Recognition of a Nocardia CSD domain-containing protein by a nanobody

A loop proline, ringed by aromatic side chains from the binder, distinguished the site modelled on this CSD domain-containing protein from Nocardia. The same face of the target carried a patch of acidic residues. All structures here were computer models, and every effect on binding was a prediction from scoring their interfaces, with nothing measured.

Target sequence: METGTVWRWKPRNGTGVIKLDDADGTLVWFHLSDARGDLDIVTIAEGLPVEVEVEPIPRGECTCRAKSVHCRS

Starting nanobody (VHH): QLQLVESGGGLVQAGGSLRLSCTASGSVVGMGWFRQGPGKEREFVAYIRISSGIIYYADSVKGRFTISRDNAKNTLYLQMNSLKSEDTAVYYCAAISRRDISAYVWGKGTRVTVSS

A model of the two together, with the target as the first chain:
């Protein structure tokens, strides 16, 4: 699990981008179906701190995609 | 811009080993390997994020393949052990340039054939 923040959120599409807290600002694509726990269409917002399981598989303008996205306490 | 040069592909018998190399011409934030087998889509194999040292493997290669890097030579290695016929593919080096973190830069590929 790596930490980051929701960078972009498109609720109409159910898709978004997480910017990781790493030194390079890695961008991770996610879909609403990757959301776990209390994350849903209502709770996801830009700026939300999250934890993410990352796969280095390109999607869109991201070099990684999320396997799962979780609330960060 | 960023150039990637792969080497080490070839023909090897099942159960054998092979080591792939990839040298990057400039600064990278991550490097890895993907592969495309006959009639299949390109799939992820292994990747390392340089700054953190975090390493990722596809489930199909865990325990058999090892990724490593020589920072001084800006070179990525893939040690492939216990090779199987399903590992037959063109292996592509991939890297993320510090200049543009939104996309991978791809090598031309090196062919690995595993025969019985």

Numbering ran sequentially along each chain, without an antibody scheme. Every mutation was in the nanobody, and each variant was built on and compared with the baseline, the best design up to that point.

1. Ile54Lys/Ile96Ser/Ala103Asp replaced an isoleucine lying against target Glu2, another against target Thr63, and an alanine that grazed Thr63. By the score, the variant was far inferior. It could not be placed reliably on the target. Three nonpolar side chains had become polar or charged, which may have made them costlier to bury, but their effects could not be separated.

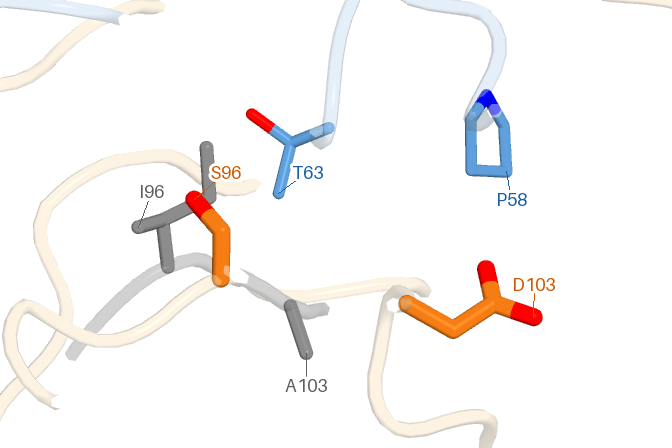
Ile96Ser and Ala103Asp near target Pro58 and Thr63, with old side chains in gray, new ones in orange and target residues in blue. In every panel, a dashed line is a polar contact in that particular model; the text follows the consensus of the predictions, so the two can differ.

2. Arg99Leu exchanged an arginine that had no persistent contact with the target. The variant scored about level with the baseline and was not kept. Leucine found no partner either, suggesting that this charge lay outside the working interface.

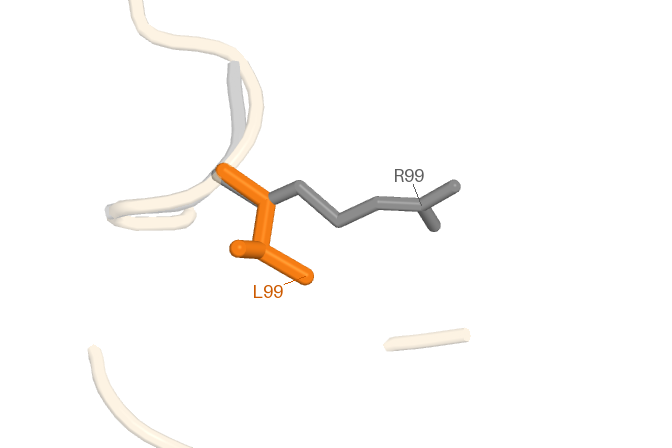
Arg99Leu, with no target residue close enough to be drawn.

3. Tyr47His/Arg49Thr/Arg98Tyr altered a tyrosine resting on target Pro56 and two salt-bridging arginines: Arg49 paired with target Glu2 and Asp22, and Arg98 with target Asp24. The result was far inferior by the score, and no dependable binding geometry emerged. Loss of positive charge opposite the acidic patch was a likely cause, although the smaller ring at position 47 could also have contributed.

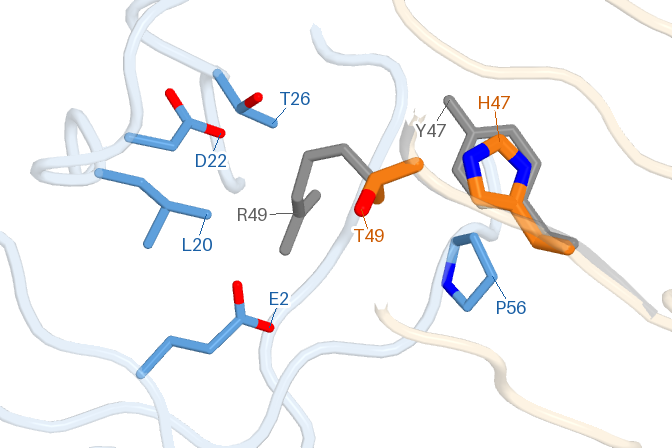
Arg49Thr and Tyr47His, laid onto the baseline pose, with target Glu2, Leu20, Asp22, Thr26 and Pro56.

4. Tyr47Val/Arg49Asn/Ala103Gln removed the ring on target Pro56, the arginine bridging target Glu2 and Asp22, and the alanine at the edge of target Thr63. The score marked it as greatly inferior. Its placement was uncertain even with binder Arg98 retained. Valine lacks a broad face for proline, and asparagine lacks the reach and charge of arginine, so either could have mattered.

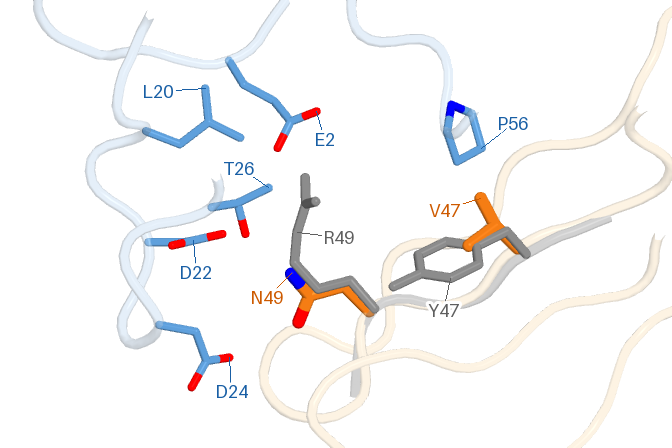
Arg49Asn and Tyr47Val, superimposed on the baseline pose, with target Glu2, Asp22, Asp24 and Pro56 among the residues drawn.

5. Tyr56Ser shortened a binder tyrosine that hydrogen-bonded to target Glu2 and lay across target Val54 and Pro56. This single mutation proved far inferior by the score, leaving no convincing model of the complex. Serine kept a hydroxyl group, but probably could neither carry it as far as the glutamate nor cover the nonpolar surface beneath the ring.

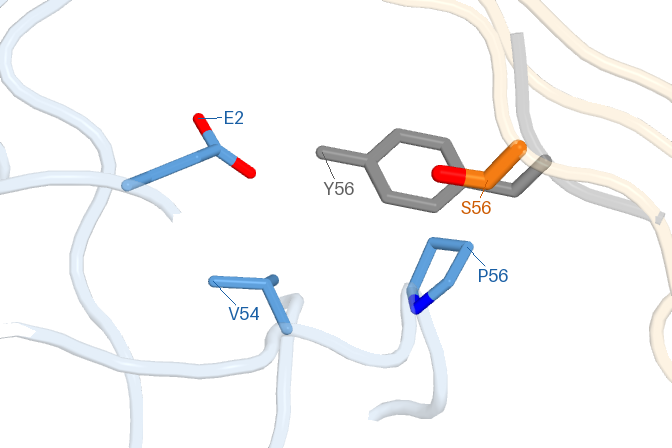
Tyr56Ser with target Glu2, Val54 and Pro56.

6. Ile96Val trimmed one carbon from the side chain touching target Thr63. The variant was far superior by the score and became the baseline. Valine still met Thr63, and binder Ser102 gained a contact with target Glu61. The smaller, similarly branched residue may have let the nanobody's third hypervariable loop settle more closely against the target loop.

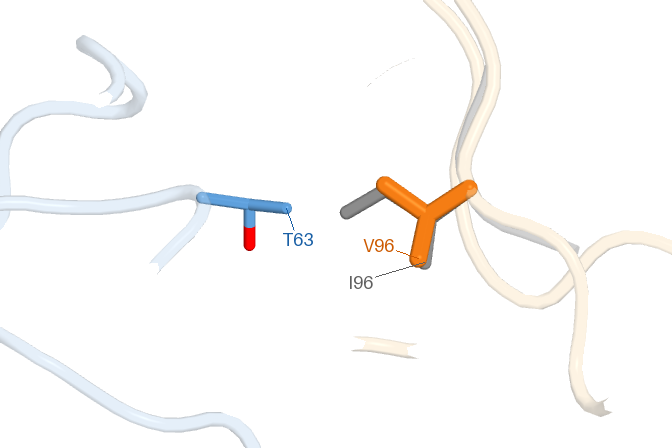
Ile96Val beside target Thr63.

7. Arg49Asn/Ile54Tyr/Val96His changed the arginine paired with target Glu2 and Asp22, the isoleucine against Glu2, and the valine against target Thr63. It scored as far inferior to the new baseline, and the model gave no trustworthy arrangement of the chains. Lost charge pairing and crowding by two larger rings were both plausible explanations.

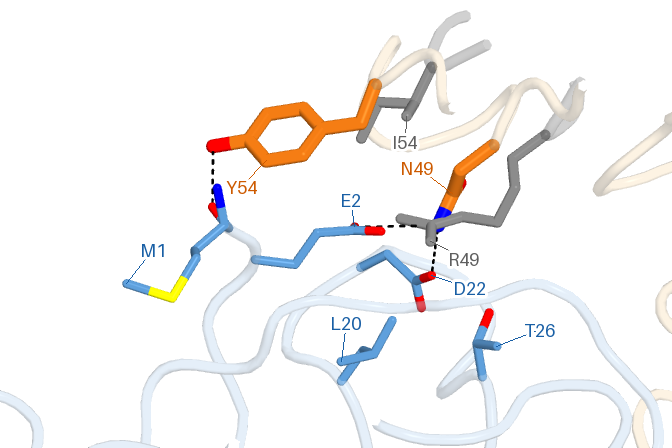
Arg49Asn and Ile54Tyr with target Met1, Glu2, Leu20, Asp22 and Thr26.

8. Val28Thr put a hydroxyl in place of a methyl group on a residue that did not regularly touch the target. The score was essentially unchanged, and the baseline stood. Threonine also stayed clear of the target, and its close resemblance to valine in shape probably made the exchange easy to accommodate.

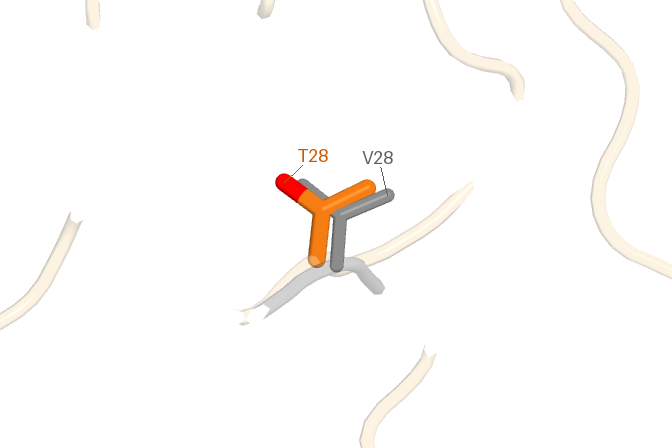
Val28Thr, with no target residue within drawing distance.

9. Ile101Phe introduced an aromatic ring where the baseline isoleucine leaned on target Leu27. By the score, this was a far inferior design. Phenylalanine lay against target Asp24 instead, while binder Arg49 gained a hydrogen bond to target Thr26 and binder Phe44 lost touch with target Ile57. The ring had apparently traded a well-matched aliphatic contact for a less suitable acidic neighbour and shifted the wider interface.

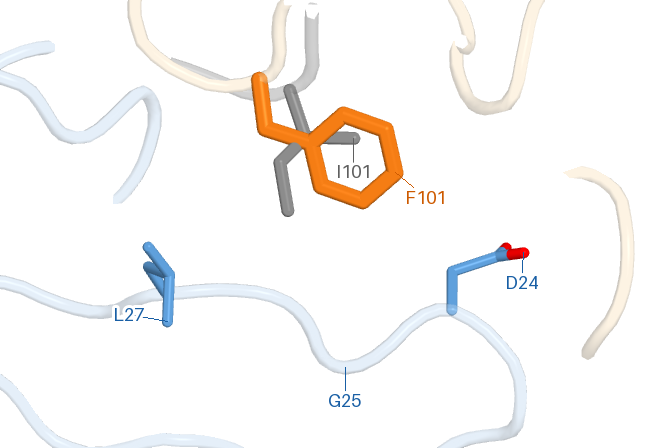
Ile101Phe with target Asp24, Gly25 and Leu27.

10. Gly30Ala/Ile50Val/Tyr104Arg combined two mutations at positions without stable target contacts and one within the interface. Tyr104 had hydrogen-bonded to the backbone of target Pro56 and Thr63 while nestling against Pro58 and Thr63. The variant came out far inferior by the score, with no well-defined docking. Loss of the tyrosine was the most obvious suspect, though this combination did not isolate it.

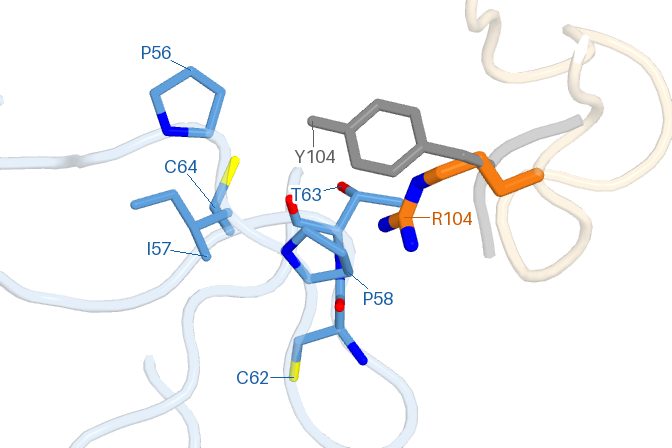
Tyr104Arg, laid onto the baseline pose, with target Pro56 to Pro58 and Cys62 to Cys64.

11. Tyr104Phe deleted only the hydroxyl that bonded to the backbone of target Pro56 and Thr63. The score rated the variant far inferior. The ring still touched target Pro58 and Thr63, and binder Arg49 acquired a hydrogen bond to target Thr26, but the bonds to the backbone were gone. Aromatic packing alone thus seemed insufficient, perhaps because backbone groups covered by a ring need a polar partner in place of water.

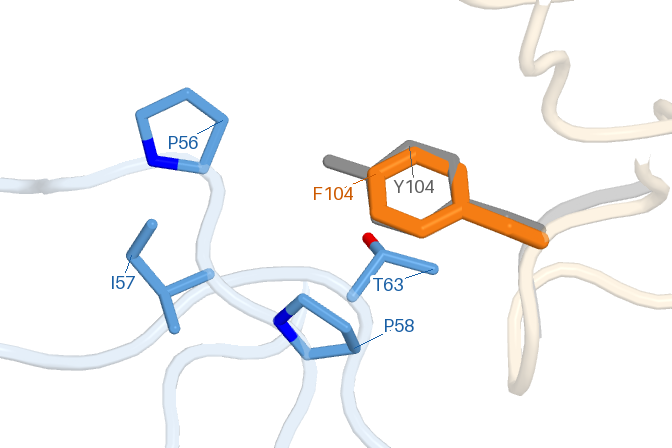
Tyr104Phe with target Pro56, Ile57, Pro58 and Thr63.

12. Ser97Pro placed a rigid residue at a position with no lasting target contact. It was neither superior nor inferior by the score and was not adopted. Proline made no steady contact either, and the loop appeared to tolerate the restricted backbone without profiting from it.

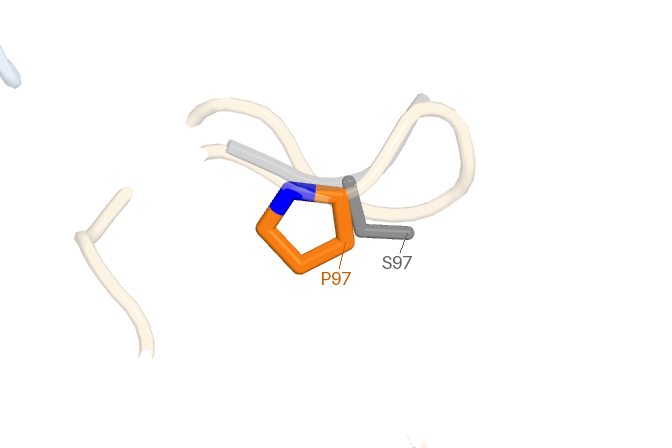
Ser97Pro, with no target residue near enough to appear.

13. Val29His replaced a small nonpolar side chain resting against target Asp24. The variant was inferior by the score. Histidine kept that contact and added a hydrogen bond to Asp24, but the salt bridge from binder Arg98 to the same aspartate disappeared. The two side chains may have competed for one carboxylate, with the new bond worth less than the ion pair it displaced.

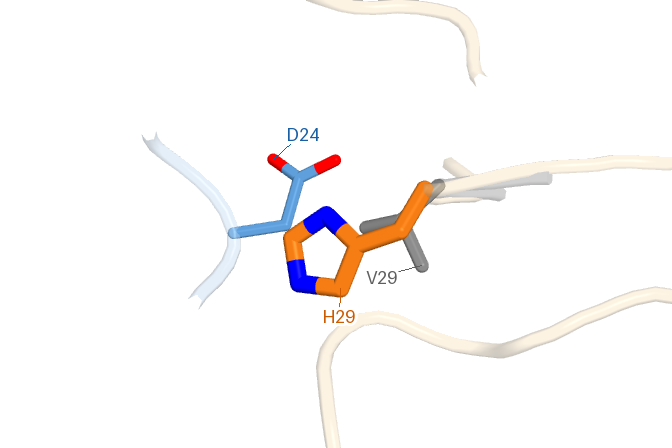
Val29His beside target Asp24.

14. Arg99Leu recurred, now on the baseline containing Val96, where the arginine still had no regular partner on the target. Once more the score hardly moved, and the baseline was retained. Leucine likewise remained unengaged, consistent with a position that contributed little directly in either background.

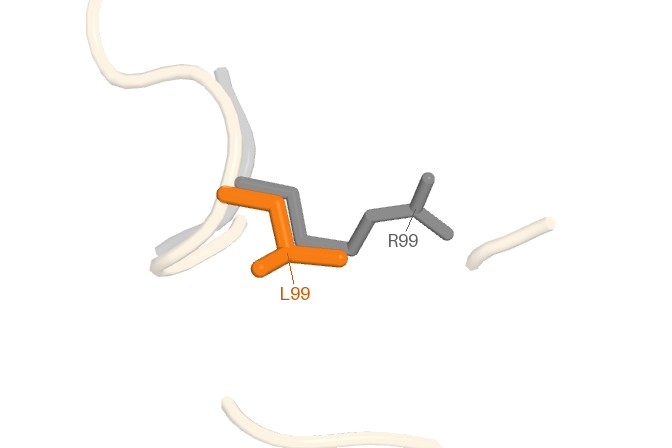
Arg99Leu, with no target residue in range of the close-up.

15. Arg49Ser/Tyr56Phe/Arg98Leu removed the arginines paired with target Glu2, Asp22 and Asp24, together with the tyrosine hydroxyl bonded to Glu2. A far inferior score followed, and the nanobody had no credible position on the target. Stripping so many polar partners from the acidic patch probably accounted for this, although the share of each mutation was unknown.

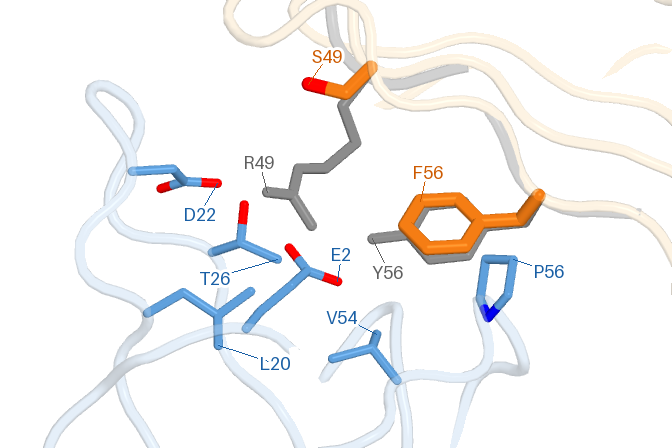
Tyr56Phe and Arg49Ser, overlaid on the baseline pose, with target residues including Glu2, Asp22, Val54 and Pro56.

16. Arg49Leu/Tyr56Arg/Val96Pro replaced the arginine bridging target Glu2 and Asp22, the tyrosine spanning target Glu2, Val54 and Pro56, and the valine on target Thr63. Judged by the score, it was greatly inferior. No reliable complex was obtained, so the new contacts could not be assigned. An arginine at position 56 evidently did not make up for the combined changes, suggesting that preserving net charge was not enough.

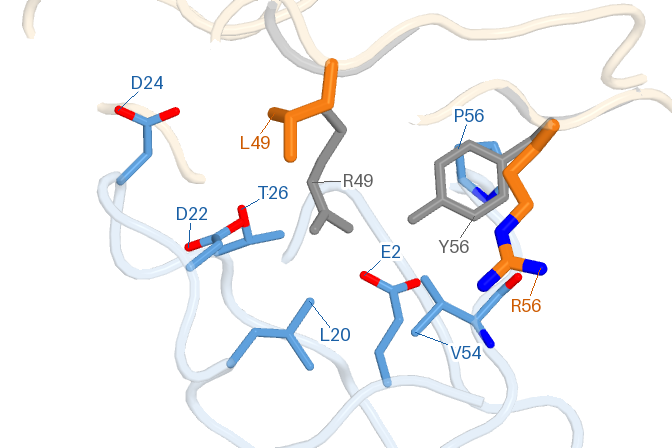
Tyr56Arg and Arg49Leu, laid onto the baseline pose, with target residues including Glu2, Asp22, Asp24, Val54 and Pro56.

17. Val28Thr/Gly30Ala/Arg99Leu changed three residues, none in steady contact with the target. This variant was superior by the score, and all three mutations entered the baseline. The new side chains made no steady contacts either, but binder Arg49 now packed against target Asp22 as well as pairing with it. An indirect adjustment of loop shape was possible, since alanine restricts a backbone more than glycine does. Val28Thr and Arg99Leu had each been neutral alone, but Gly30Ala had not been isolated, so the gain could be assigned only to the combination.

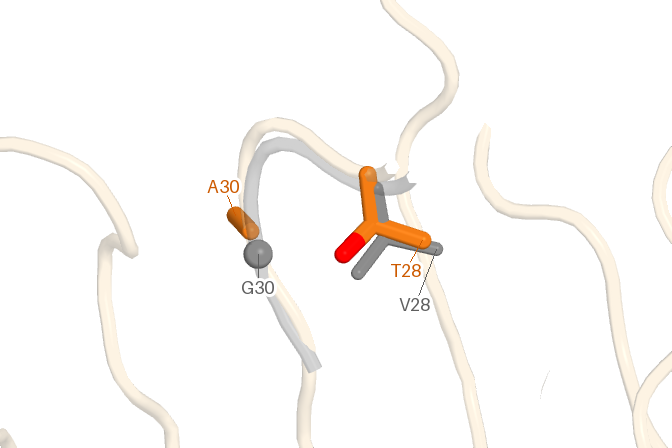
Val28Thr and Gly30Ala, with no target residue close enough to be shown.

18. Ile54Asn/Ser102Arg/Ala103Thr altered the isoleucine against target Glu2, a serine that touched target Glu61 and shared a main-chain hydrogen bond with target Cys62, and the alanine skimming target Thr63. The score placed it as inferior to the baseline. Arg102 kept the Glu61 contact and added a salt bridge, but the bond to Cys62 was absent. Asn54 only brushed Glu2, and Thr103 remained marginal. Binder Arg49 also lost its packing against target Asp22, as did binder Ile101 against target Leu27. These scattered losses apparently outweighed the new ion pair.

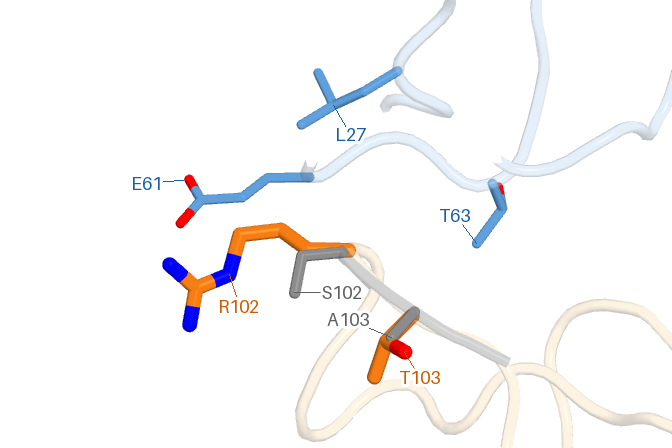
Ser102Arg and Ala103Thr with target Leu27, Glu61 and Thr63.

19. Tyr47Arg substituted a flexible, charged side chain for the ring lying on target Pro56. The variant was far inferior by the score and could not be docked with confidence. Proline packs well against aromatic faces, and the loss of that fit probably mattered more than any attraction between the added charge and the acidic target.

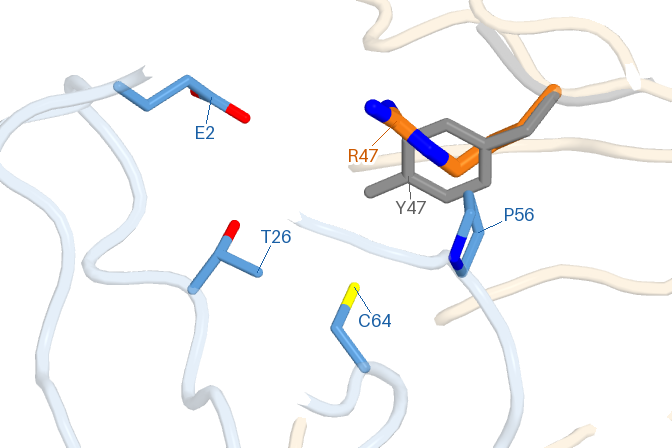
Tyr47Arg, superimposed on the baseline pose, with target Glu2, Thr26, Pro56 and Cys64.

The best design overall was variant 17, which carried Val28Thr/Gly30Ala/Ile96Val/Arg99Leu. It was far superior to the starting nanobody by the score, and its interface was predicted with confidence.

Final nanobody: QLQLVESGGGLVQAGGSLRLSCTASGSTVAMGWFRQGPGKEREFVAYIRISSGIIYYADSVKGRFTISRDNAKNTLYLQMNSLKSEDTAVYYCAAVSRLDISAYVWGKGTRVTVSS

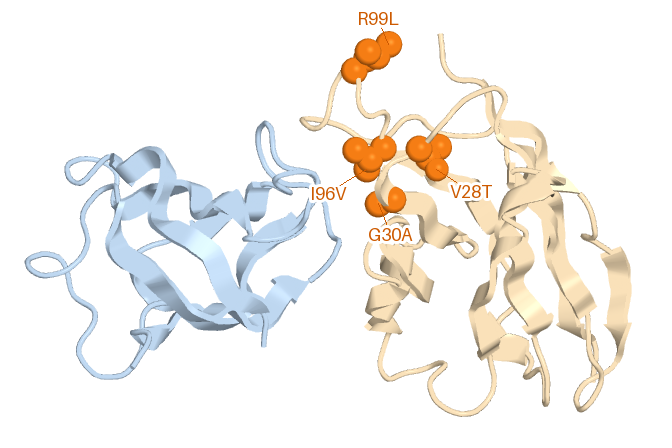
The whole final complex, with the target in pale blue, the binder in pale orange and side chains that differ from the start as orange spheres.

The predictions favored a binder that surrounded target Pro56 and Pro58 with aromatic side chains. Binder Tyr47, Tyr56 and Tyr104 each proved sensitive to a single mutation, and position 104 needed the hydroxyl that reached the target backbone. Binder Phe34 and Phe44 completed this surface but were not varied. Opposite target Glu2, Asp22 and Asp24, the favored designs kept Arg49 and Arg98, although these arginines were mutated only alongside other residues. Compact aliphatic side chains suited the remaining contacts: Val96 against target Thr63, Ile101 against target Leu27 and Val29 against target Asp24.

The changes to avoid, by these predictions, were replacing the interface tyrosines, withdrawing positive charge from the acidic patch, and placing rings at binder positions 29 or 101. A new hydrogen bond or salt bridge did not improve predicted binding when established contacts were lost with it. The computed gains came from a slightly smaller side chain at position 96 and from a combination of loop mutations that left the principal contacts intact.